# Editing an antibody Fv against the secretion protein PulL

The starting design was an antibody Fv of 221 residues, modelled against the pullulanase secretion protein PulL from the Klebsiella/Raoultella group. It sat across a target helix and the loop and strand that follow it, with the light chain supplying most of the interface.

Target sequence, possibly a single domain: MNKINASPQAMLIVRLAAAQAPLHWQLFAPGEPHHEASGRWPTDDASPFPALAEQYPAWVLIPASDCAFHSLTLPAGLRKPPLQVAPFLLEEQLADDVEATHFALLHRQQAQCEIVAVQRQKMRDWLARCESLSLQPLALTPDVLALPWQPPAWSAVAGGRAVADPPPAVGRHGGGKTSG

Starting design: VH: EVQLQQSGPELVQPGASVKISCKTSGYTFTGHHMHWVKQSHGKSLEWIGGIYPNSGSTSYKQSFKDKATLTVDKSSSTAYMELNSLTSEDSAVYYCATISPRYWGQGTLVTVSA VL: DILLTQSPAILSVSPGERVSFSCRASQSVNFLFHWFQQRINGSPRLLIEYTDFRASGIPSRFSGSGSGTDFTLTINSVESEDIADYYCQQYHGRILTFGSGTKLEIK

The predicted pose of the binder on its target:
């Protein structure tokens, strides 16, 4: 296997904004108390972002305003995975049809589940945005869930693999000089 | 609409080189990798390599590093693949493809005959 | 490098049957995982993107599922125009990997 960015200490944190607004990015170096670089994309100025996007894996933050958060209790004796039953259990609470909704498991403790729901079209658009930017996303996570933790944040909203473990380290928030 | 238009079929002698073009339209050429894929008759798809037009950065499958050379012309939104030192084993259809790769060219048949 | 193994190499089914295509990755893969259809003399055509999103214009009889190392493409009622080769594909670290393909035949 070819290790992509074999150093687990460095990654991008990419905050996708609503609609067509520029994204915000930062390079996170877990062995450093400050992030190394940050900025916006697109920008009129020269930017290292296109090269960094190819080089480093990314934790992608999506707007929590586009997410619906649900707590539910699984029925006793149910042996199906939570995400197989959550659409049925939540159907009457959803703004859209179940088929137009993407669900992800944020957390489970026994029968208690924390579920996030997002329009499937928004999920697809975010995945397409990541693809067009040559990002290597590790997870897509609602941005409000990242506030108490420094990246990498756990849990994903995308159809990719969810990160269940809490982040390994806590550094300074917004350290270092920013351009802007 | 996104379009990838490849150059026409090539009939070439062993030992020659060929350069295949892939002219694009309908998307931001510099913002997406261009990939090249080989398909020998009756065989599966085999990735050759990719190029990021913004930087010119290339990646190649190891078996193609000495066979293929990928380039771009940003001003014409055109990608190129040159295959050198052709043998009968290089006879195949070659595709360009982009956006991971959602969009594919029509293919270019290369026939190497003695 | 990630190896994608498709099985079986050939599926023979009757019209109207449900059919499933299997793709196994040699290690966990991210969600940049896609399925393509290739008819005779045609270019590959995107069917399913990001594991389970149908591409534009693809009939609802096609669906995808999976995670980690195991992925499935399903046609819930096969039609004659579905005769084709089917490929899974992963994009990771600027490297594309294709599965070996599964040929669908109609009995």
């Amino acid at each position: 296997m070819n290790k992509i960015n074999a150093s687990p200490q460095a990654m991008l944190i990419v905050r996708l904004a609503a609609a067509q607004a520029p994204l915000h990015w930062q390079l996170f170096a877990p062995g450093e108390p400050h992030h190394e670089a940050s900025g916006r994309w697109p920008t009129d100025d020269a930017s290292p972002f296109p090269a960094l996007a190819e080089q480093y894996p990314a934790w992608v933050l999506i707007p929590a305003s586009d997410c619906a958060f649900h707590s539910l209790t699984l029925p006793a004796g149910l042996r199906k995975p939570p995400l197989q039953v959550a659409p049925f259990l939540l159907e009457e609470q959803l703004a859209d049809d179940v088929e137009a909704t993407h669900f992800a498991l944020l957390h489970r403790q026994q029968a208690q589940c924390e579920i996030v729901a997002v329009q499937r079209q928004k999920m697809r658009d975010w995945l397409a945005r990541c693809e067009s930017l040559s990002l290597q996303p590790l997870a897509l996570t609602p941005d409000v869930l990242a506030l108490p933790w420094q990246p990498p944040a756990w849990s994903a909203v995308a159809g990719g693999r969810a990160v269940a473990d809490p982040p390994p380290a806590v550094g300074r928030h917004g350290g270092g000089k920013t351009s802007g | 609409e996104v379009q990838l238009q490849q150059s026409g079929p090539e009939l070439v002698q062993p030992g020659a080189s060929v350069k295949i073009s892939c002219k694009t339209s309908g998307y931001t050429f510099t913002g997406h990798h261009m990939h090249w894929v080989k398909q020998s008759h009756g065989k599966s798809l085999e990735w050759i390599g990719g190029i990021y037009p913004n930087s010119g950065s290339t990646s190649y499958k190891q078996s193609f590093k000495d066979k293929a050379t990928l380039t771009v012309d940003k001003s014409s939104s055109t990608a190129y693949m040159e295959l050198n030192s052709l043998t009968s084993e290089d006879s195949a259809v070659y595709y360009c493809a982009t956006i991971s790769p959602r969009y594919w060219g029509q293919g270019t048949l290369v026939t190497v005959s003695a | 490098d990630i190896l994608l193994t498709q099985s079986p190499a050939i599926l023979s089914v009757s019209p109207g049957e449900r059919v499933s295509f299997s793709c196994r990755a040699s290690q966990s893969v991210n969600f940049l995982f896609h399925w393509f259809q290739q008819r005779i003399n045609g270019s590959p055509r995107l069917l399913i993107e990001y594991t389970d999103f149908r591409a534009s214009g693809i009939p609802s009889r096609f669906s995808g599922s999976g995670s980690g190392t195991d992925f499935t493409l399903t046609i819930n009622s096969v039609e004659s125009e579905d005769i084709a080769d089917y490929y899974c594909q992963q994009y990771h670290g600027r490297i594309l990997t294709f599965g070996s393909g599964t040929k669908l035949e109609i009995k």

Binder residues carry the prefix H: (heavy chain) or L: (light chain), and target residues have no prefix. Numbering is sequential along each chain.

At the centre, L:Tyr50 lay against Arg124, Leu127, Ala128 and Glu131. It hydrogen-bonded to Glu131, as did L:His34 and H:Ser100. L:Phe53 covered Arg120, Met123 and Arg124, while L:Asp52 and L:Glu49 formed salt bridges with Arg120 and Arg124, respectively. H:Arg102 also lay near Arg124. Further along, L:Phe31 rested on Leu127, Pro137 and Leu140, H:His33 hydrogen-bonded to Ser134, and L:Arg94 paired with Glu54.

Each variant was built on and compared with the best design so far, called the template. All structures and outcomes were computed, and none was confirmed by experiment.

## 1. L:Tyr50

Changing L:tyrosine 50 to histidine in CDR-L2 gave a variant predicted to bind far worse. The tyrosine had spanned the helix from Arg124 to Glu131, and with histidine the Fv could not be placed reliably. The smaller, more polar ring probably could not both cover that surface and reach Glu131.

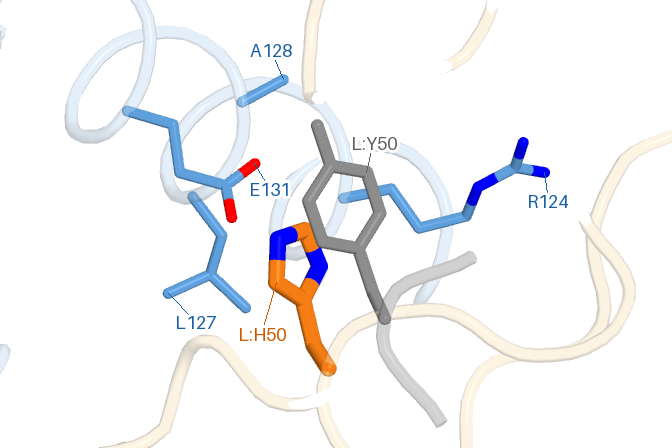
L:tyrosine 50 to histidine beside Arg124, Leu127, Ala128 and Glu131, with the old side chain gray, the new one orange and target residues blue. Only one of the repeated predictions is pictured each time, with dashes for its possible hydrogen bonds; some don't hold up in repeat predictions, and the text doesn't count them.

## 2. H:Arg102

The edit of H:arginine 102 to histidine, in CDR-H3, was predicted to make the Fv bind better. Arginine had held a positive charge near Arg124, whereas histidine hydrogen-bonded to Glu131. The pose shifted, bringing H:Ile99 against Glu131, and H:Ser100 touched Ser132 and moved its hydrogen bond from Glu131 to the Ala128 backbone. Relief of charge repulsion plausibly contributed, since histidine is mostly neutral. This variant became the template.

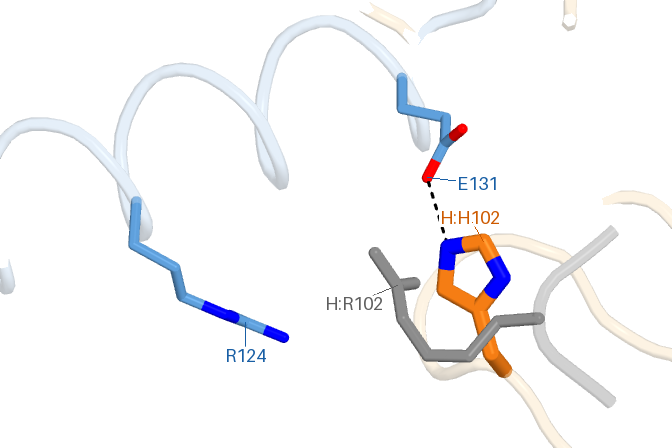
H:arginine 102 to histidine, shown with Arg124 and Glu131.

## 3. H:Gly31, L:Phe53 and L:His92

This variant combined H:glycine 31 to threonine, L:phenylalanine 53 to aspartate and L:histidine 92 to tyrosine, and it was predicted to bind far worse. In CDR-L2, L:Asp53 gained a salt bridge with Arg120 but gave up the ring's contact with Met123 and Arg124. In CDR-L3, L:Tyr92 touched Ile4 and Gln136 without the histidine's hydrogen bond to Gln136, while H:Thr31 in CDR-H1 only grazed Glu131 and Ser132. The pose moved and CDR-H3 lost contacts. Removing the aromatic ring may have mattered, but the edits were not separated.

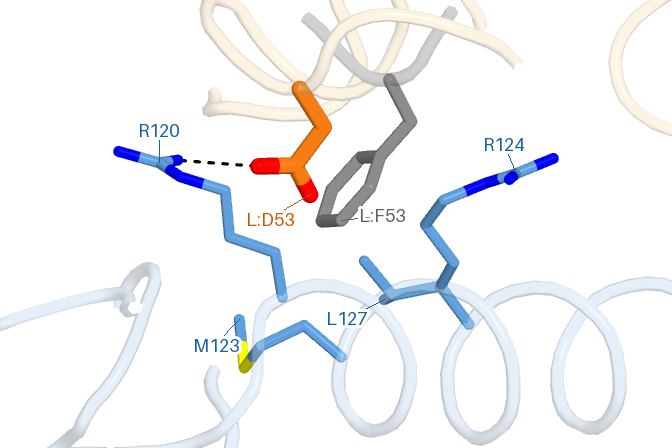
L:phenylalanine 53 to aspartate among Arg120, Met123, Arg124 and Leu127.

## 4. L:Tyr50

With L:tyrosine 50 to arginine, predicted binding was far worse. No dependable pose emerged to replace the tyrosine's contacts along the helix. Arginine could in principle pair with Glu131, but it probably brought positive charge too near Arg124 and lacked a broad ring to cover Leu127 and Ala128.

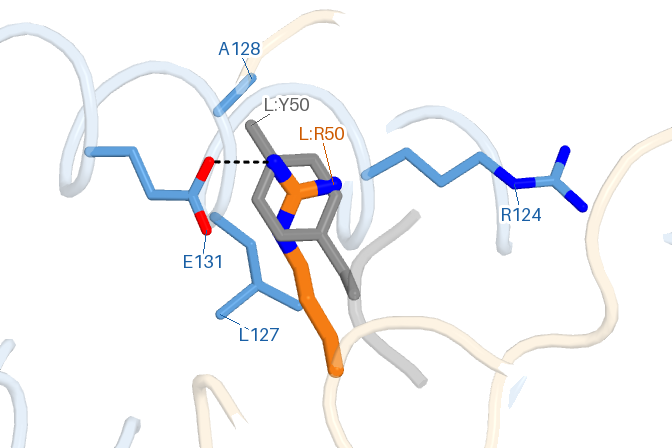
L:tyrosine 50 to arginine, with Arg124, Leu127, Ala128 and Glu131.

## 5. H:His33, L:Glu49 and L:Tyr50

H:histidine 33 to glutamine, L:glutamate 49 to tyrosine and L:tyrosine 50 to tryptophan were made together. The result was predicted to bind far worse. The original residues had provided a hydrogen bond to Ser134, a salt bridge with Arg124 and a hydrogen bond to Glu131, respectively. The new complex was too uncertain to interpret, and no single edit could be blamed.

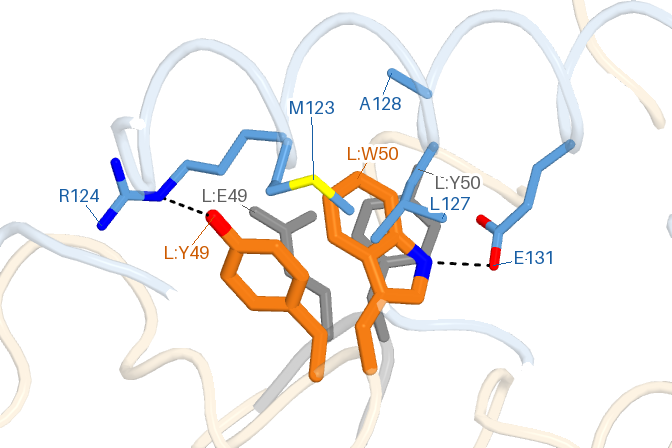
L:tyrosine 50 to tryptophan and L:glutamate 49 to tyrosine near Met123, Arg124, Leu127, Ala128 and Glu131.

## 6. L:Glu49

A single framework edit, L:glutamate 49 to tryptophan, left the Fv predicted to bind far worse. It removed the salt bridge with Arg124, and the binder's position became uncertain. Lost charge pairing, the bulk of the indole ring or both could have been responsible.

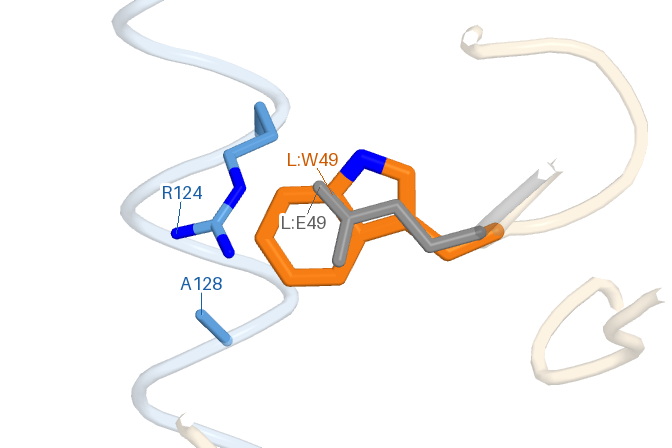
L:glutamate 49 to tryptophan, overlaid on the template's pose, with Arg124 and Ala128.

## 7. H:Gly31, H:Ser100 and L:Arg94

Predicted binding was about the same after H:glycine 31 to serine, H:serine 100 to threonine and L:arginine 94 to isoleucine. Like glycine, H:Ser31 made no steady contact. H:Thr100 stayed against Glu131 but no longer engaged Ala128 or Ser132, and L:Ile94 in CDR-L3 gave up the salt bridge with Glu54. In the shifted pose, H:His102 and L:Tyr91 lost hydrogen bonds while L:Phe31 reached Leu138. The contacts did not explain why these losses cost so little. The edits were not kept.

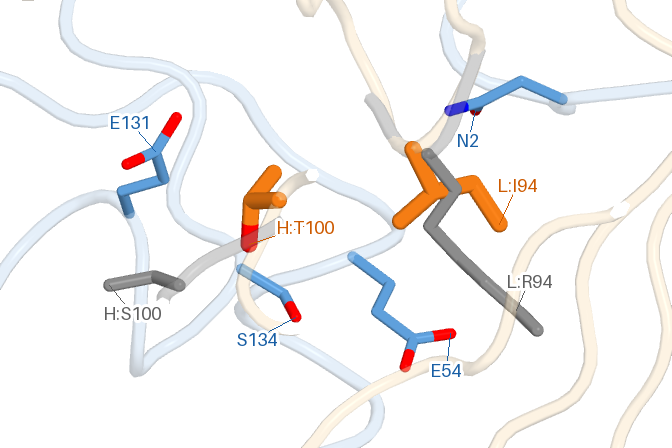
H:serine 100 to threonine and L:arginine 94 to isoleucine near Glu54, Glu131 and Ser134, with the old binder overlaid on the new pose.

## 8. L:Arg94

The variant carrying L:arginine 94 to asparagine was predicted to bind better. Arginine had touched Ser134 and formed a salt bridge with Glu54. The shorter asparagine met Glu54 through a hydrogen bond, and L:Phe31 gained contact with Leu138. An exposed salt bridge often contributes little, so a compact polar group may have served at a lower cost in flexibility. The template now held both H:His102 and L:Asn94.

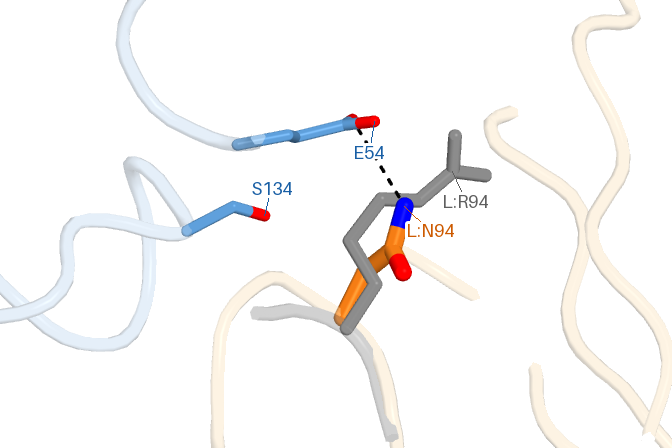
L:arginine 94 to asparagine beside Glu54 and Ser134.

## 9. L:Phe53

Far worse binding was predicted for L:phenylalanine 53 to leucine. The ring had lain over Arg120, Met123 and Arg124, and without it no trustworthy arrangement was found. Hydrophobicity alone seemed insufficient, perhaps because a branched side chain cannot lie against arginines as a flat ring does.

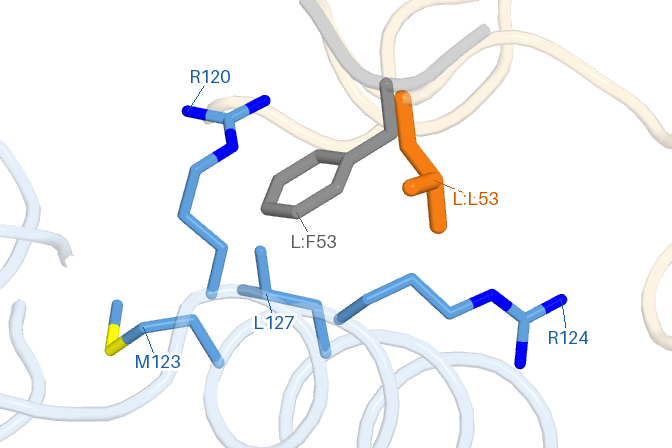
L:phenylalanine 53 to leucine, overlaid on the template's pose, with Arg120, Met123, Arg124 and Leu127.

## 10. H:Ile99, L:Asn30 and L:Tyr91

Together, H:isoleucine 99 to aspartate, L:asparagine 30 to leucine and L:tyrosine 91 to arginine produced an Fv predicted to bind better. In CDR-L1, L:Leu30 settled against Leu138, whereas asparagine had touched Pro137. In CDR-L3, L:Arg91 exchanged the tyrosine's packing against Glu131 for a hydrogen bond to its backbone and contact with Ser134. H:Asp99 stayed against Glu131, despite their like charges.

As the pose shifted, H:His32 met Ser132 in place of H:Ser100, H:His33 pressed against Ser134, and the L:Gly93 backbone replaced L:His92 as the partner of Gln136. The gain could not be divided among the edits, and all three entered the template.

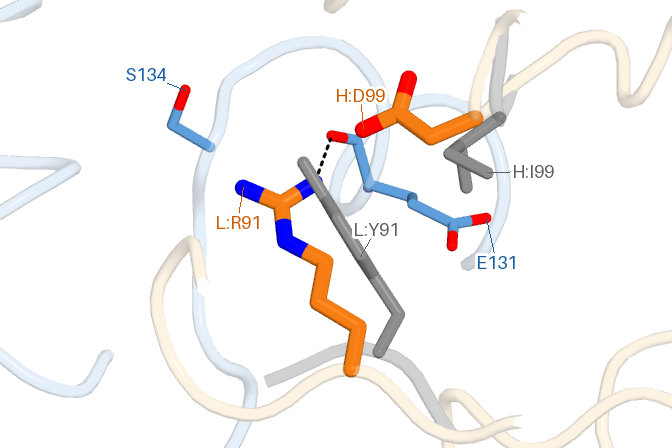
L:tyrosine 91 to arginine and H:isoleucine 99 to aspartate near Glu131 and Ser134, with the old binder overlaid on the new pose.

## 11. L:Phe53

Changing L:phenylalanine 53 to tyrosine left predicted binding essentially unchanged. The ring remained on Arg120 and Arg124, losing contact with Met123 while a hydrogen bond formed to the Arg120 backbone. Set beside the leucine result, this suggested that the aromatic ring was the important feature. The template kept phenylalanine.

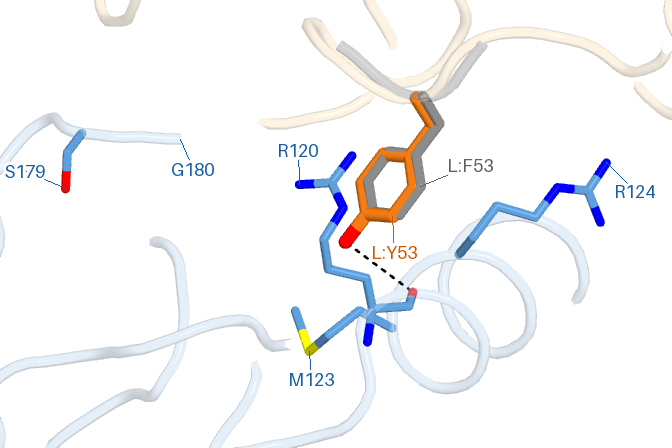
L:phenylalanine 53 to tyrosine, with Arg120, Met123, Arg124 and Ser179.

## 12. H:Asn54

In CDR-H2, H:asparagine 54 to proline gave a variant predicted to bind about as well as the template. Asparagine had only brushed Trp41 and Pro50, and proline made no lasting contact, so there was probably little to lose. The edit was not carried forward.

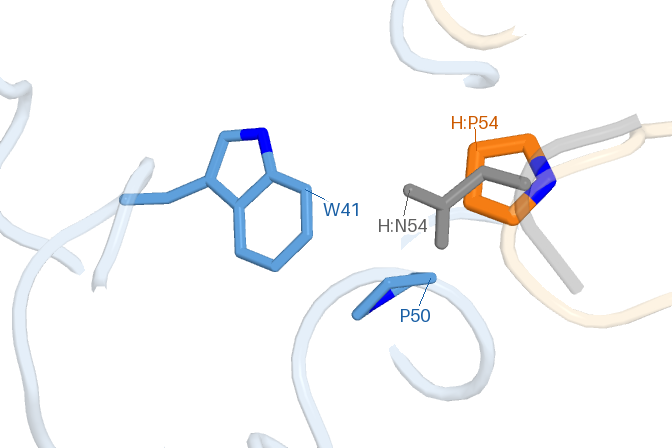
H:asparagine 54 to proline near Trp41 and Pro50.

## 13. H:Tyr52

No real change in binding was predicted for H:tyrosine 52 to tryptophan, also in CDR-H2. Tyrosine had skimmed Glu54 and Ser132 to Ser134, while the larger ring rested on Trp41, Pro50 and Leu133. H:Asp99 also no longer held its charge close to Glu131. Why these changes brought no benefit was unclear, and the template stayed as it was.

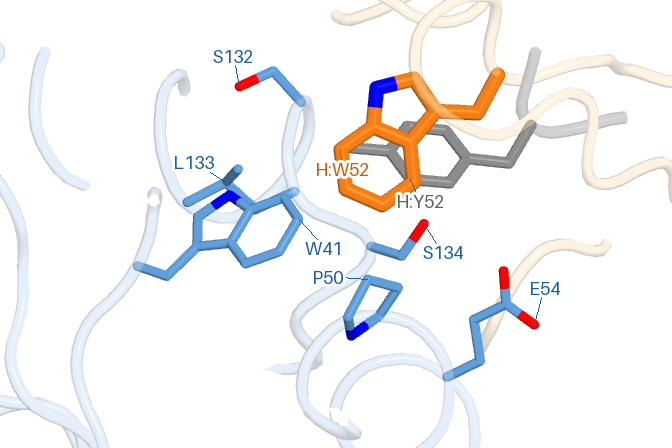
H:tyrosine 52 to tryptophan among Trp41, Pro50, Glu54 and Leu133.

## 14. L:Gly93

After L:glycine 93 to alanine in CDR-L3, the Fv was predicted to bind about equally well. The hydrogen bond to Gln136 persisted, presumably because it came from the binder's backbone and the added methyl group could be accommodated. The pose shifted and L:Phe31 reached Asp165. Glycine was retained.

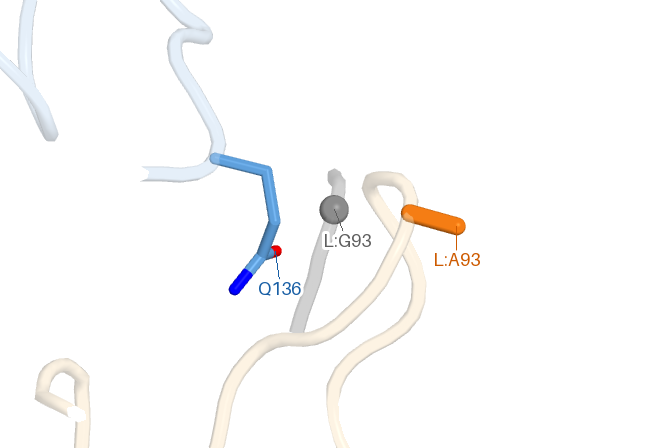
L:glycine 93 to alanine beside Gln136.

## 15. H:Tyr52, L:Phe31 and L:Tyr50

The combination of H:tyrosine 52 to tryptophan, L:phenylalanine 31 to threonine and L:tyrosine 50 to histidine was predicted to bind far worse. In a shifted pose, H:Trp52 touched Pro50. L:Thr31 in CDR-L1 kept Leu127 but lost Pro137, Ala139 and Leu140. L:His50 likewise kept only Leu127, with no hydrogen bond to Glu131. The tryptophan alone had been neutral and the histidine damaging in an earlier template, so the light-chain edits were the likely cause, although the threonine's share remained unknown.

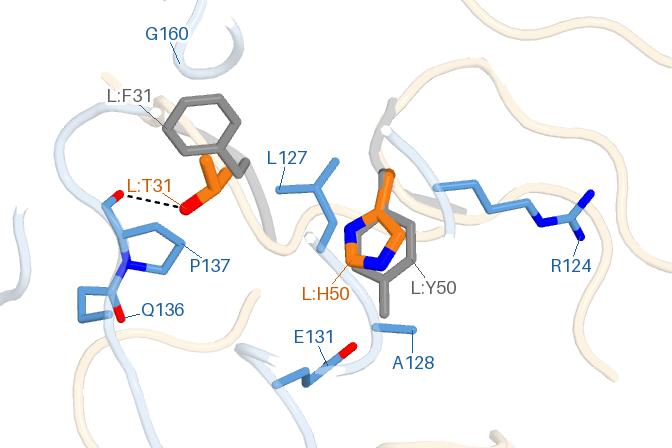
L:phenylalanine 31 to threonine and L:tyrosine 50 to histidine, with Arg124, Leu127, Ala128, Glu131 and Pro137.

## 16. L:Leu30

Reverting L:leucine 30 to asparagine gave a variant predicted to bind worse. Contact with Leu138 gave way to a glancing touch on Pro137. The pose moved, and although L:Arg91 gained a hydrogen bond to Ser134, H:His32 lost Ser132 and L:Phe31 lost Ala139. This isolated one edit from variant 10 and indicated that leucine contributed, probably through hydrophobic contact with Leu138. The template kept it.

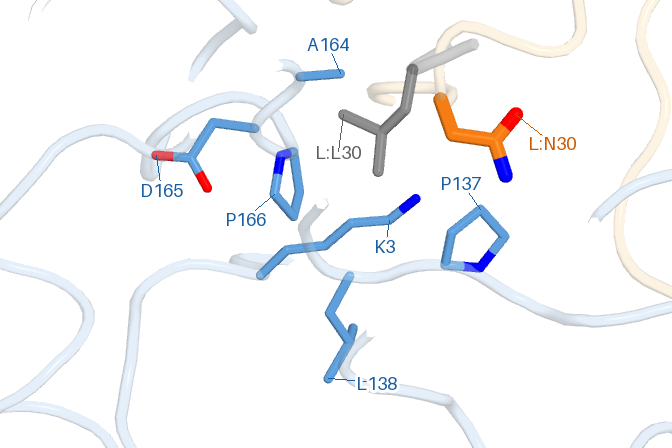
L:leucine 30 to asparagine near Pro137, Leu138 and Asp165.

## The final design

Variant 10 was the best design overall, with a confidently modelled interface, and was predicted to bind far better than the start. It carried H:isoleucine 99 to aspartate, H:arginine 102 to histidine, L:asparagine 30 to leucine, L:tyrosine 91 to arginine and L:arginine 94 to asparagine.

Final sequence: VH: EVQLQQSGPELVQPGASVKISCKTSGYTFTGHHMHWVKQSHGKSLEWIGGIYPNSGSTSYKQSFKDKATLTVDKSSSTAYMELNSLTSEDSAVYYCATDSPHYWGQGTLVTVSA VL: DILLTQSPAILSVSPGERVSFSCRASQSVLFLFHWFQQRINGSPRLLIEYTDFRASGIPSRFSGSGSGTDFTLTINSVESEDIADYYCQQRHGNILTFGSGTKLEIK

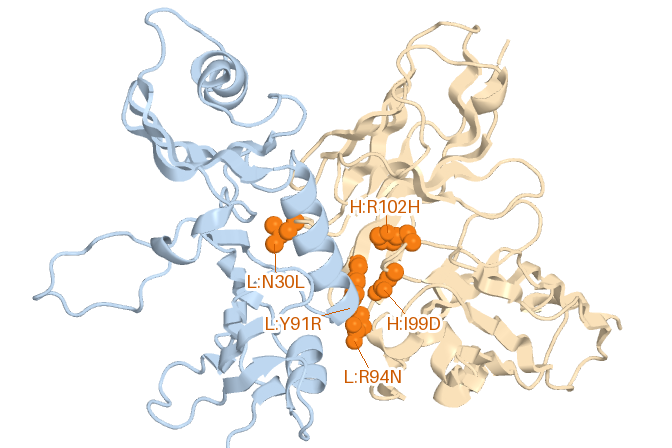
The whole final complex, with the target pale blue, the binder pale orange and side chains that differ from the start as orange spheres.

## What the predictions favored against PulL

The predictions favored an aromatic, acidic surface against the target's arginine-bearing helix: tyrosine at L:50, phenylalanine or tyrosine at L:53, and glutamate at L:49 opposite Arg124. L:Asp52 paired with Arg120 but was never varied. Around Glu131, they favored hydrogen-bonding partners, including histidine at H:102. The nonpolar stretch from Pro137 to Leu140 suited leucine at L:30 and probably phenylalanine at L:31. Near Glu54, asparagine at L:94 was preferred to arginine. H:Asp99 and L:Arg91 were supported only as part of a combination, and the edits at H:52, H:54 and L:93 made little difference on their own.

The changes to avoid, by these predictions, were histidine or arginine at L:50, a nonaromatic residue at L:53, a bulky neutral ring at L:49, and positive charge beside Arg124.